Antibody variants against ubiquitin-related modifier 1

The target is ubiquitin-related modifier 1: MSGLVSVKVEFSGGLELLFDNQRSHRVSVPSHVSTSGKKTLNNNEGTDAGEGRPADLAHLILWLRDNLLKEREELFVENGTVRPGILVLVNDTDWELEGEGDYQLRDGDDIVFISTLHGG

The starting antibody Fv is: VH: EVQLVESGAEVKKPGSSVKVSCKASGGSSENVAYSWVRQAPGQGLEWMGRIIHTYDVTRYAQKFQGRVTITADESTSTAYMELSSLRSEDTAVYYCARYGLTMFDVLSHYWGQGTTVTVSS VL: QSALTQPASVSGSLGQSVTISCTGTSSDGGTDSPVSWYQQHPGKAPNLMIYDTTRPSGVSNRFSGSKSGNTASLTISGLQAEDEADYYCSSITSKNVRVFGGGTKLTVL

This is the structural model for those sequences.
């Protein structure tokens, strides 16, 4: 429990095909991610300190790309985030209302990715 | 084999509202999205908005933000588009379209026949 | 609001090929996202012909889509009389709303 955050991730609108045709996933990611590129934020002695920032939705998106996505990453990620035409819900709320990629993950969160790239 | 039937033509006065319905028959009523597209006489297609009923998520074109409301009733397989504060330039044919959100057959789009809305004083 | 530019009209002779262009910006409403193509005959609802480079079931293989830079293209080979229609490109903006191009009237000579 300590050191990990567990969330439920759902893919819809054809995205599930990029993830082995599996709609629902239980995902555990580190609760903190490295900030090693920003030494002045972590340490007054010039070394890169231990714990980074709390994991956020942006980190989850990249984690999903790197660990679960089987193919065609251009259909999921663009410029470090979900590509245009993918809707993101956080606990049944549009992520635009929750800070988008800056939303800090909490244990038990429900995350839904919905592709609308094909639709009118 | 999905068929979409829209409500009948309407004549409206400026300043009023119109609500067009789009009833789907055939196919599954789950995991679908509805979109609304209008076309003024002699003009091109103009996307108005979309509802993904399963997740209760909507998006509207900026031009219509604040005047359009798109809803759906899963129990009757019917989507609705309401446009308020009508003006003469809202005279158009209003189309609904539906597509599925599962598997790659989401490329199968179904369109209603269009509803003519005439706004005149 | 439309950031997608199409020629107003194109023409071609029976049996030949014609290409319709769709040019957008990369930042909003452009062709960075997959471009869809719709065909509309007079008095009828639009019909999806191409999503990016994929044809829906039932669409003739004479229709193909391609993209280069900020320009997407619809190519119709083996032109037939029934191909005479209006054609619209469409894409999704970074705000997850859809836009259409202004439309192209195809005349078959």

The site includes a strand surface around L87, L89 and I114, loops around G13 and G85, and the tail from T116 to G120. Antibody residues always carry VH or VL here, and all others belong to the target. Numbering runs sequentially along each chain. All structures and binding outcomes are computed predictions, not measurements. Each mutant is built on and compared with the reference, the best design so far.

VH Y55 hydrogen-bonds to E10, S12 and R23 and rests against S12, L89, V112 and I114. What does VH Y55F do? It ranks worse, and its pose is uncertain. Phenylalanine keeps the ring but lacks the hydroxyl, so lost hydrogen bonding is the likely cost.

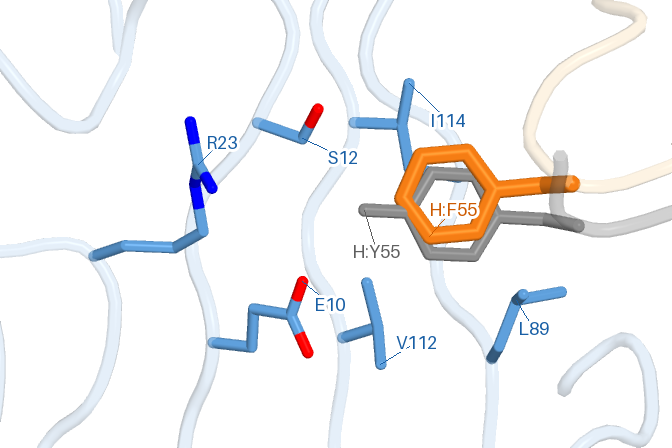
VH Y55F near E10, S12 and R23, with the old side chain gray, the new one orange and target residues blue. Each close-up shows one of several predicted models, with close polar atoms joined by dashes; the description keeps to bonds found in a majority of the models.

VL S33 only grazes P84. How does VL S33R fare? It ranks about the same and is not kept. The arginine forms a salt bridge with E78 and lies against P84, but losses elsewhere, including the bond from VH Y55 to R23, may offset this.

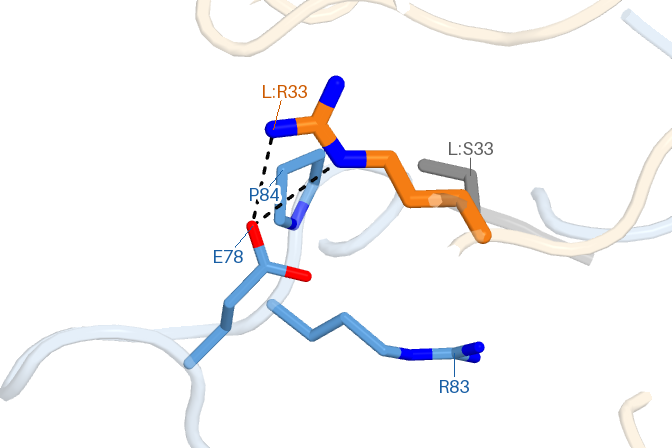
VL S33R with E78, R83 and P84.

VH Y99, in CDR-H3, lies against H118 and G119. What happens with VH Y99Q? It is predicted to bind far worse. No reliable pose emerges, though glutamine may give up the ring's packing without supplying a useful replacement.

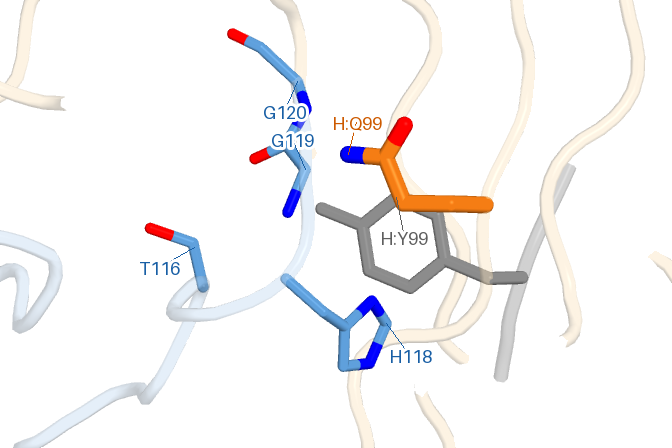
VH Y99Q with T116, H118, G119 and G120.

VL N96, in CDR-L3, hydrogen-bonds to the backbone of G85 and I86 and touches G85 and L87. What comes of VL N96W? It ranks far worse, and the complex cannot be modelled with confidence. Tryptophan lacks the amide that made those bonds and is probably too bulky here.

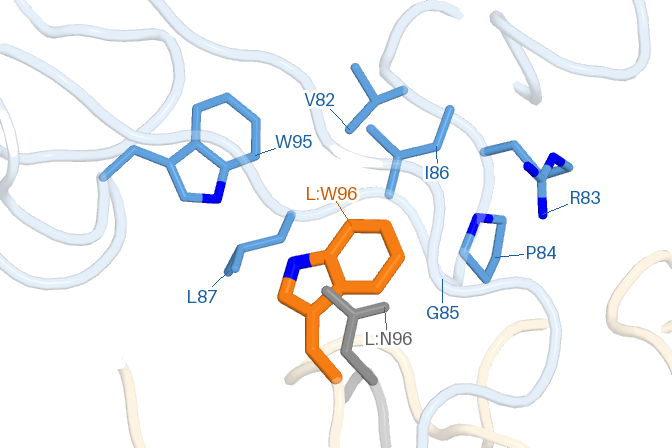
VL N96W with P84, G85, I86 and L87.

VH V57 sits on the hydrophobic pair L87 and L89. Does VH V57I change the ranking? Hardly, so valine stays. Isoleucine keeps both contacts and reaches D94, while gains and losses elsewhere appear to balance.

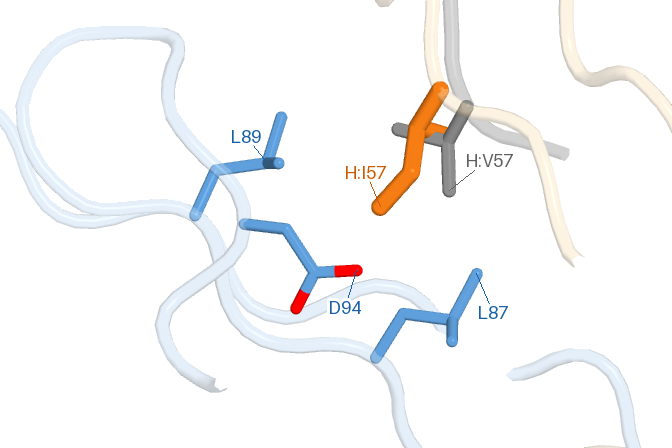
VH V57I with L87, L89 and D94.

VL I92 leans on P84 and G85. How does VL I92S compare? It underperforms in silico by a wide margin. There is no dependable pose to inspect, but a small, polar serine probably cannot cover this loop as isoleucine does.

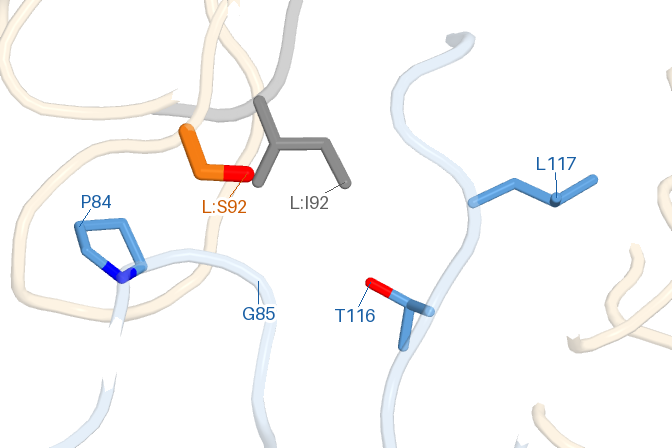
VL I92S with P84, G85, T116 and L117.

The ring of VH Y99 still meets H118 and G119. What about VH Y99S? It ranks about level with the reference, which stays. Serine touches G119 and hydrogen-bonds to the backbone of H118 and G120. These bonds may compensate for the ring in a way the longer glutamine cannot.

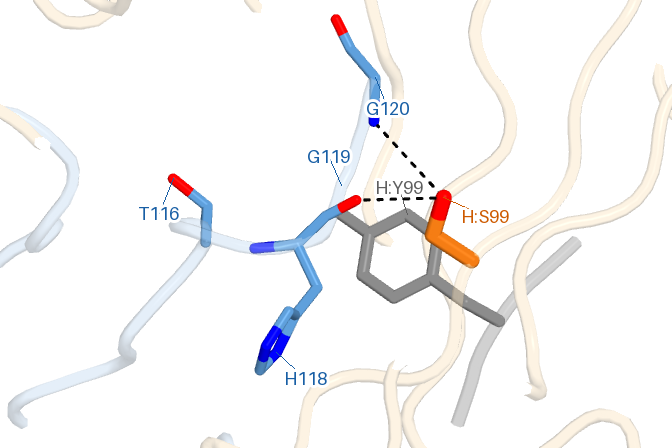
VH Y99S with T116, H118, G119 and G120.

VH V106 contacts H118. Where does VH V106L land? Predicted binding is essentially unchanged, and the mutation is set aside. Leucine makes the same contact, suggesting that either aliphatic side chain serves.

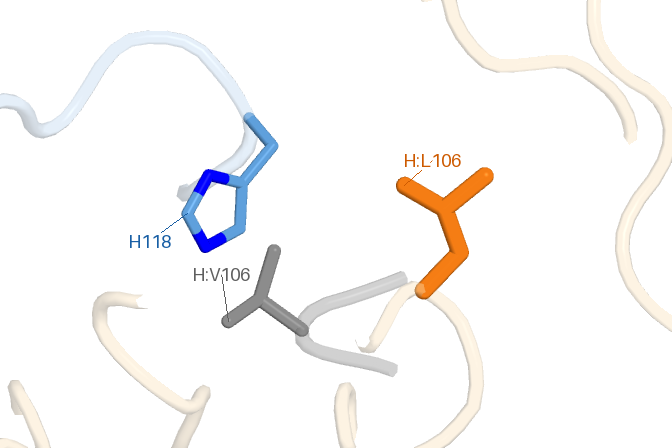
VH V106L with H118, the old binder laid onto the new pose.

VH H109 just brushes H118 and G120. What is the effect of VH H109E? The mutant is predicted to bind better and becomes the reference. Glutamate settles against G119, as does VL R98, and VL Y38 gains a hydrogen bond to the G120 backbone. The benefit plausibly comes from both chains holding the tail more closely.

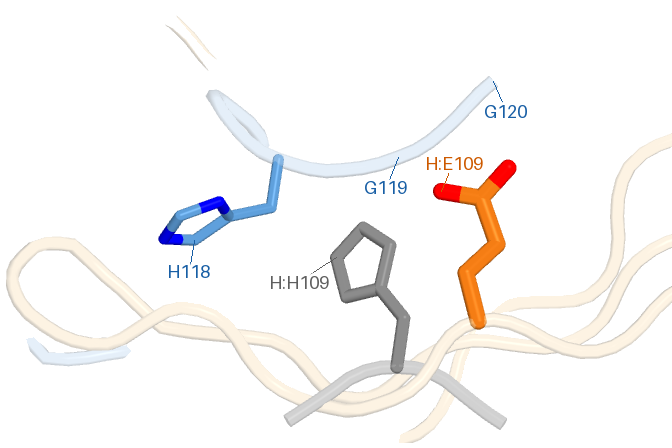
VH H109E with H118, G119 and G120.

VH N31, in CDR-H1, makes only glancing contact with S12. How does VH N31I perform? It outperforms the reference in silico and is carried forward. Isoleucine merely skims S12, G13 and R23. Elsewhere, VL I92 gains contact with T116 and VH T102 loses a hydrogen bond to H118, so the contacts offer no clear explanation.

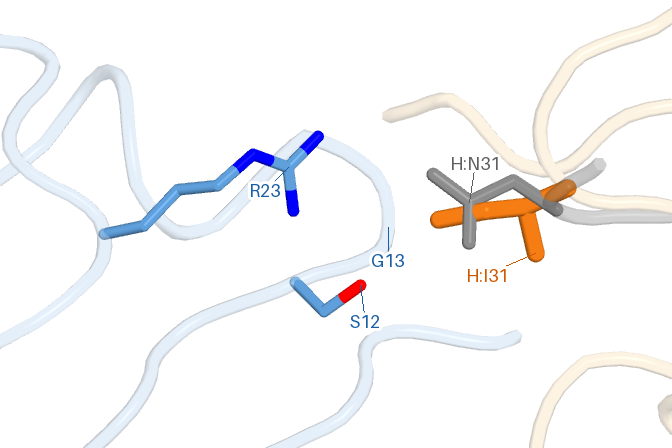
VH N31I with S12, G13 and R23.

VL N96 still bonds to the backbone of G85 and I86. What does VL N96F bring? It is predicted to bind far worse, with no trustworthy pose. As with tryptophan, a rigid ring probably crowds the loop while sacrificing the bonds.

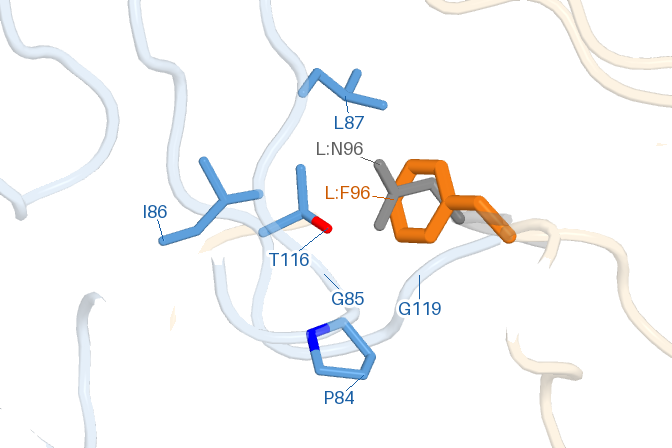
VL N96F with G85, I86 and L87.

VH T58 lies at the edge of the interface, scarcely reaching D94. Does VH T58H matter? It ranks much the same and is not adopted. Histidine has equally little contact with D94, which may be why it makes no real difference.

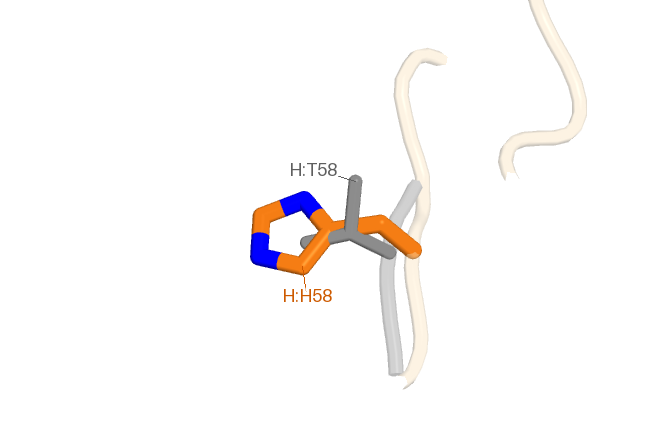
VH T58H, with no target residue close enough to be drawn.

VL N96 combines its backbone bonds with packing against G85 and L87. How does VL N96L do? It ranks worse, though by less than the aromatic mutants. Leucine fits against G85, I86 and L87 but loses the hydrogen bonds. Together, these mutants suggest that both modest size and a polar amide count here.

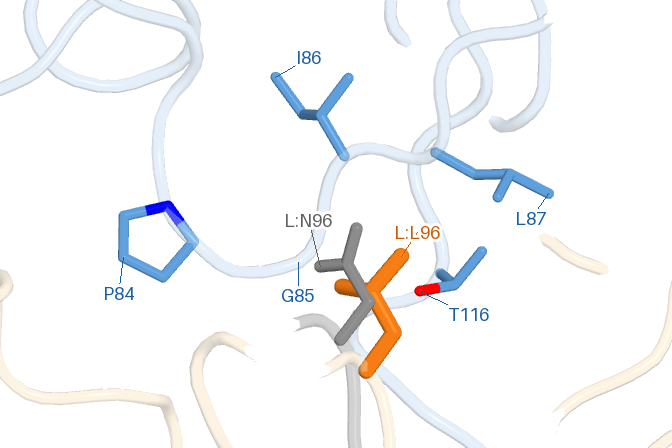
VL N96L with G85, I86 and L87.

VL R98 hydrogen-bonds to the G119 backbone and lies along G119 and G120. What follows from VL R98H? The mutant ranks far worse. Histidine keeps the bond but loses the packing, and VH S35 loses its bond to G120. Arginine's reach probably matters, and its positive charge may also suit the target's terminal carboxylate.

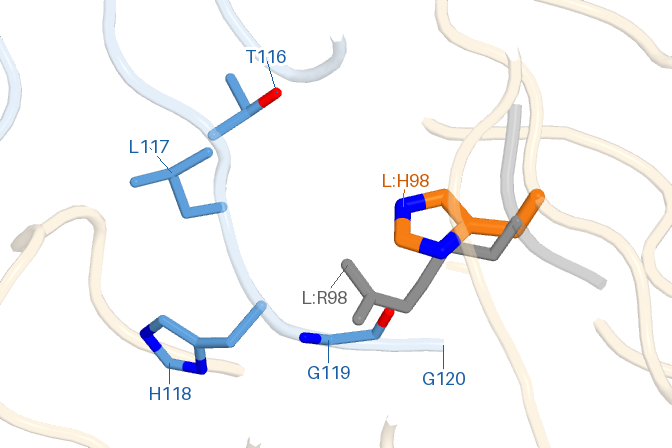
VL R98H with the target residues from T116 to G120.

In the current reference, VH E109 touches G119 and G120 only lightly. What does VH E109N do? It underperforms heavily in silico. Asparagine also grazes the tail, but the bond from VL Y38 to G120 disappears, along with some other contacts. Glutamate may therefore act indirectly, by organizing the residues around the tail.

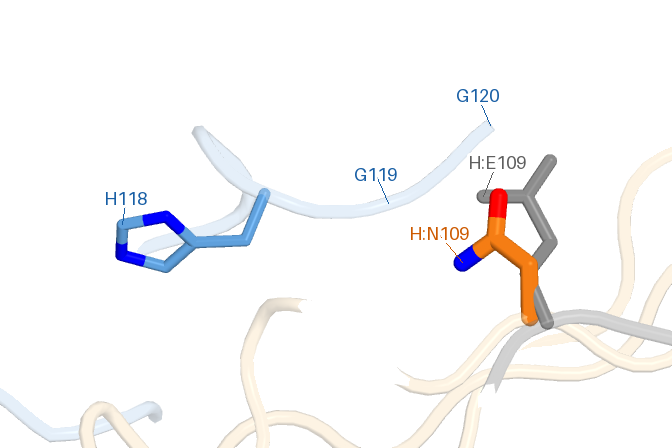
VH E109N with H118, G119 and G120.

VH T102, in CDR-H3, rests against H118. How does VH T102N turn out? It ranks better and becomes the reference. A backbone hydrogen bond with H118 replaces the packing. In addition, VH M103 pairs backbone to backbone with G13, VH F104 meets G14, and VL R98 bonds to the H118 backbone, although VL D32 loses a bond to R83. Asparagine may help the whole loop sit more favorably.

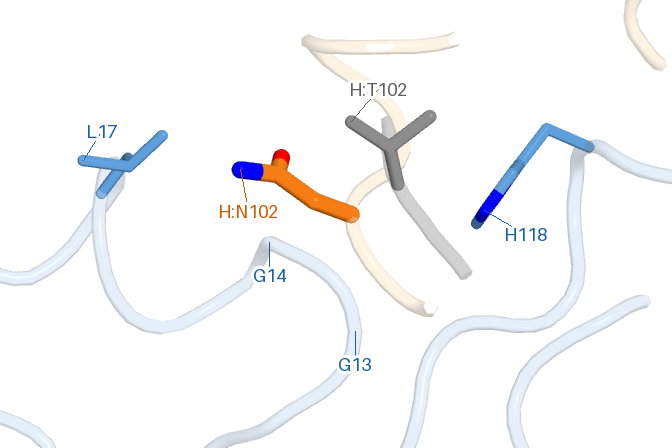
VH T102N with G13, G14, L17 and H118.

VL R98 now bonds to the backbone from T116 through G119 and lies against G119 and G120. What is the result of VL R98Q? It is predicted to bind worse, so arginine stays. Glutamine holds no lasting target contact, and VH S35 and VH W47 lose their bonds to G120. Like histidine, it seems to lack the length and charge that secure the tail.

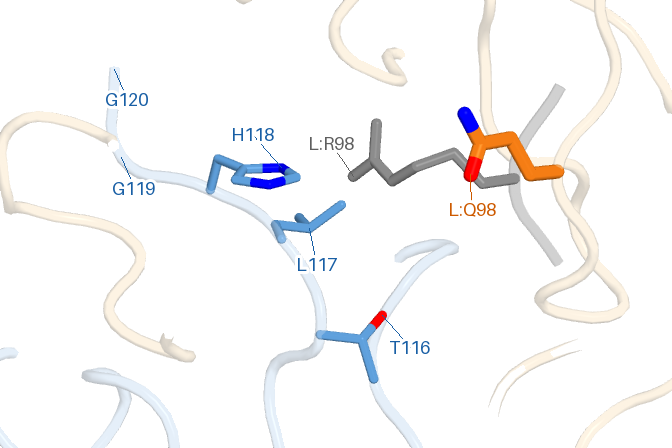
VL R98Q with the target residues from T116 to G120.

Which design ranks best overall? It carries VH N31I, VH T102N and VH H109E, has a confidently modelled interface, and is predicted to bind far better than the start.

Its sequence is: VH: EVQLVESGAEVKKPGSSVKVSCKASGGSSEIVAYSWVRQAPGQGLEWMGRIIHTYDVTRYAQKFQGRVTITADESTSTAYMELSSLRSEDTAVYYCARYGLNMFDVLSEYWGQGTTVTVSS VL: QSALTQPASVSGSLGQSVTISCTGTSSDGGTDSPVSWYQQHPGKAPNLMIYDTTRPSGVSNRFSGSKSGNTASLTISGLQAEDEADYYCSSITSKNVRVFGGGTKLTVL

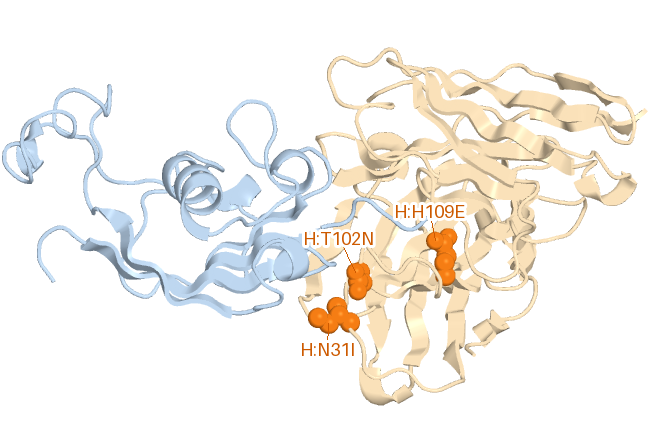
The whole final complex, with the target pale blue, the binder pale orange and side chains that differ from the start as orange spheres.

What does this target want from a binder? The predictions favor a close, polar hold on its tail, whose glycines offer only backbone to bond with. That means a long, positive arginine at VL 98, glutamate at VH 109 and asparagine at VH 102. VH 99 can either pack with tyrosine or hydrogen-bond with serine.

Away from the tail, they favor tyrosine with its hydroxyl at VH 55, a compact asparagine at VL 96 for the backbone of G85 and I86, and a hydrophobic isoleucine at VL 92. Isoleucine is also preferred at VH 31, for unclear reasons. VH R59 forms salt bridges with D94 and E96, and VH M103 and VH F104 cover a leucine-rich patch, though no mutant tests these residues.

The changes to avoid, on these predictions, are aromatic rings or leucine at VL 96, histidine or glutamine at VL 98, serine at VL 92, phenylalanine at VH 55, glutamine at VH 99 and asparagine at VH 109. Slightly larger aliphatic side chains at VH 57 and VH 106 are tolerated but bring no predicted gain.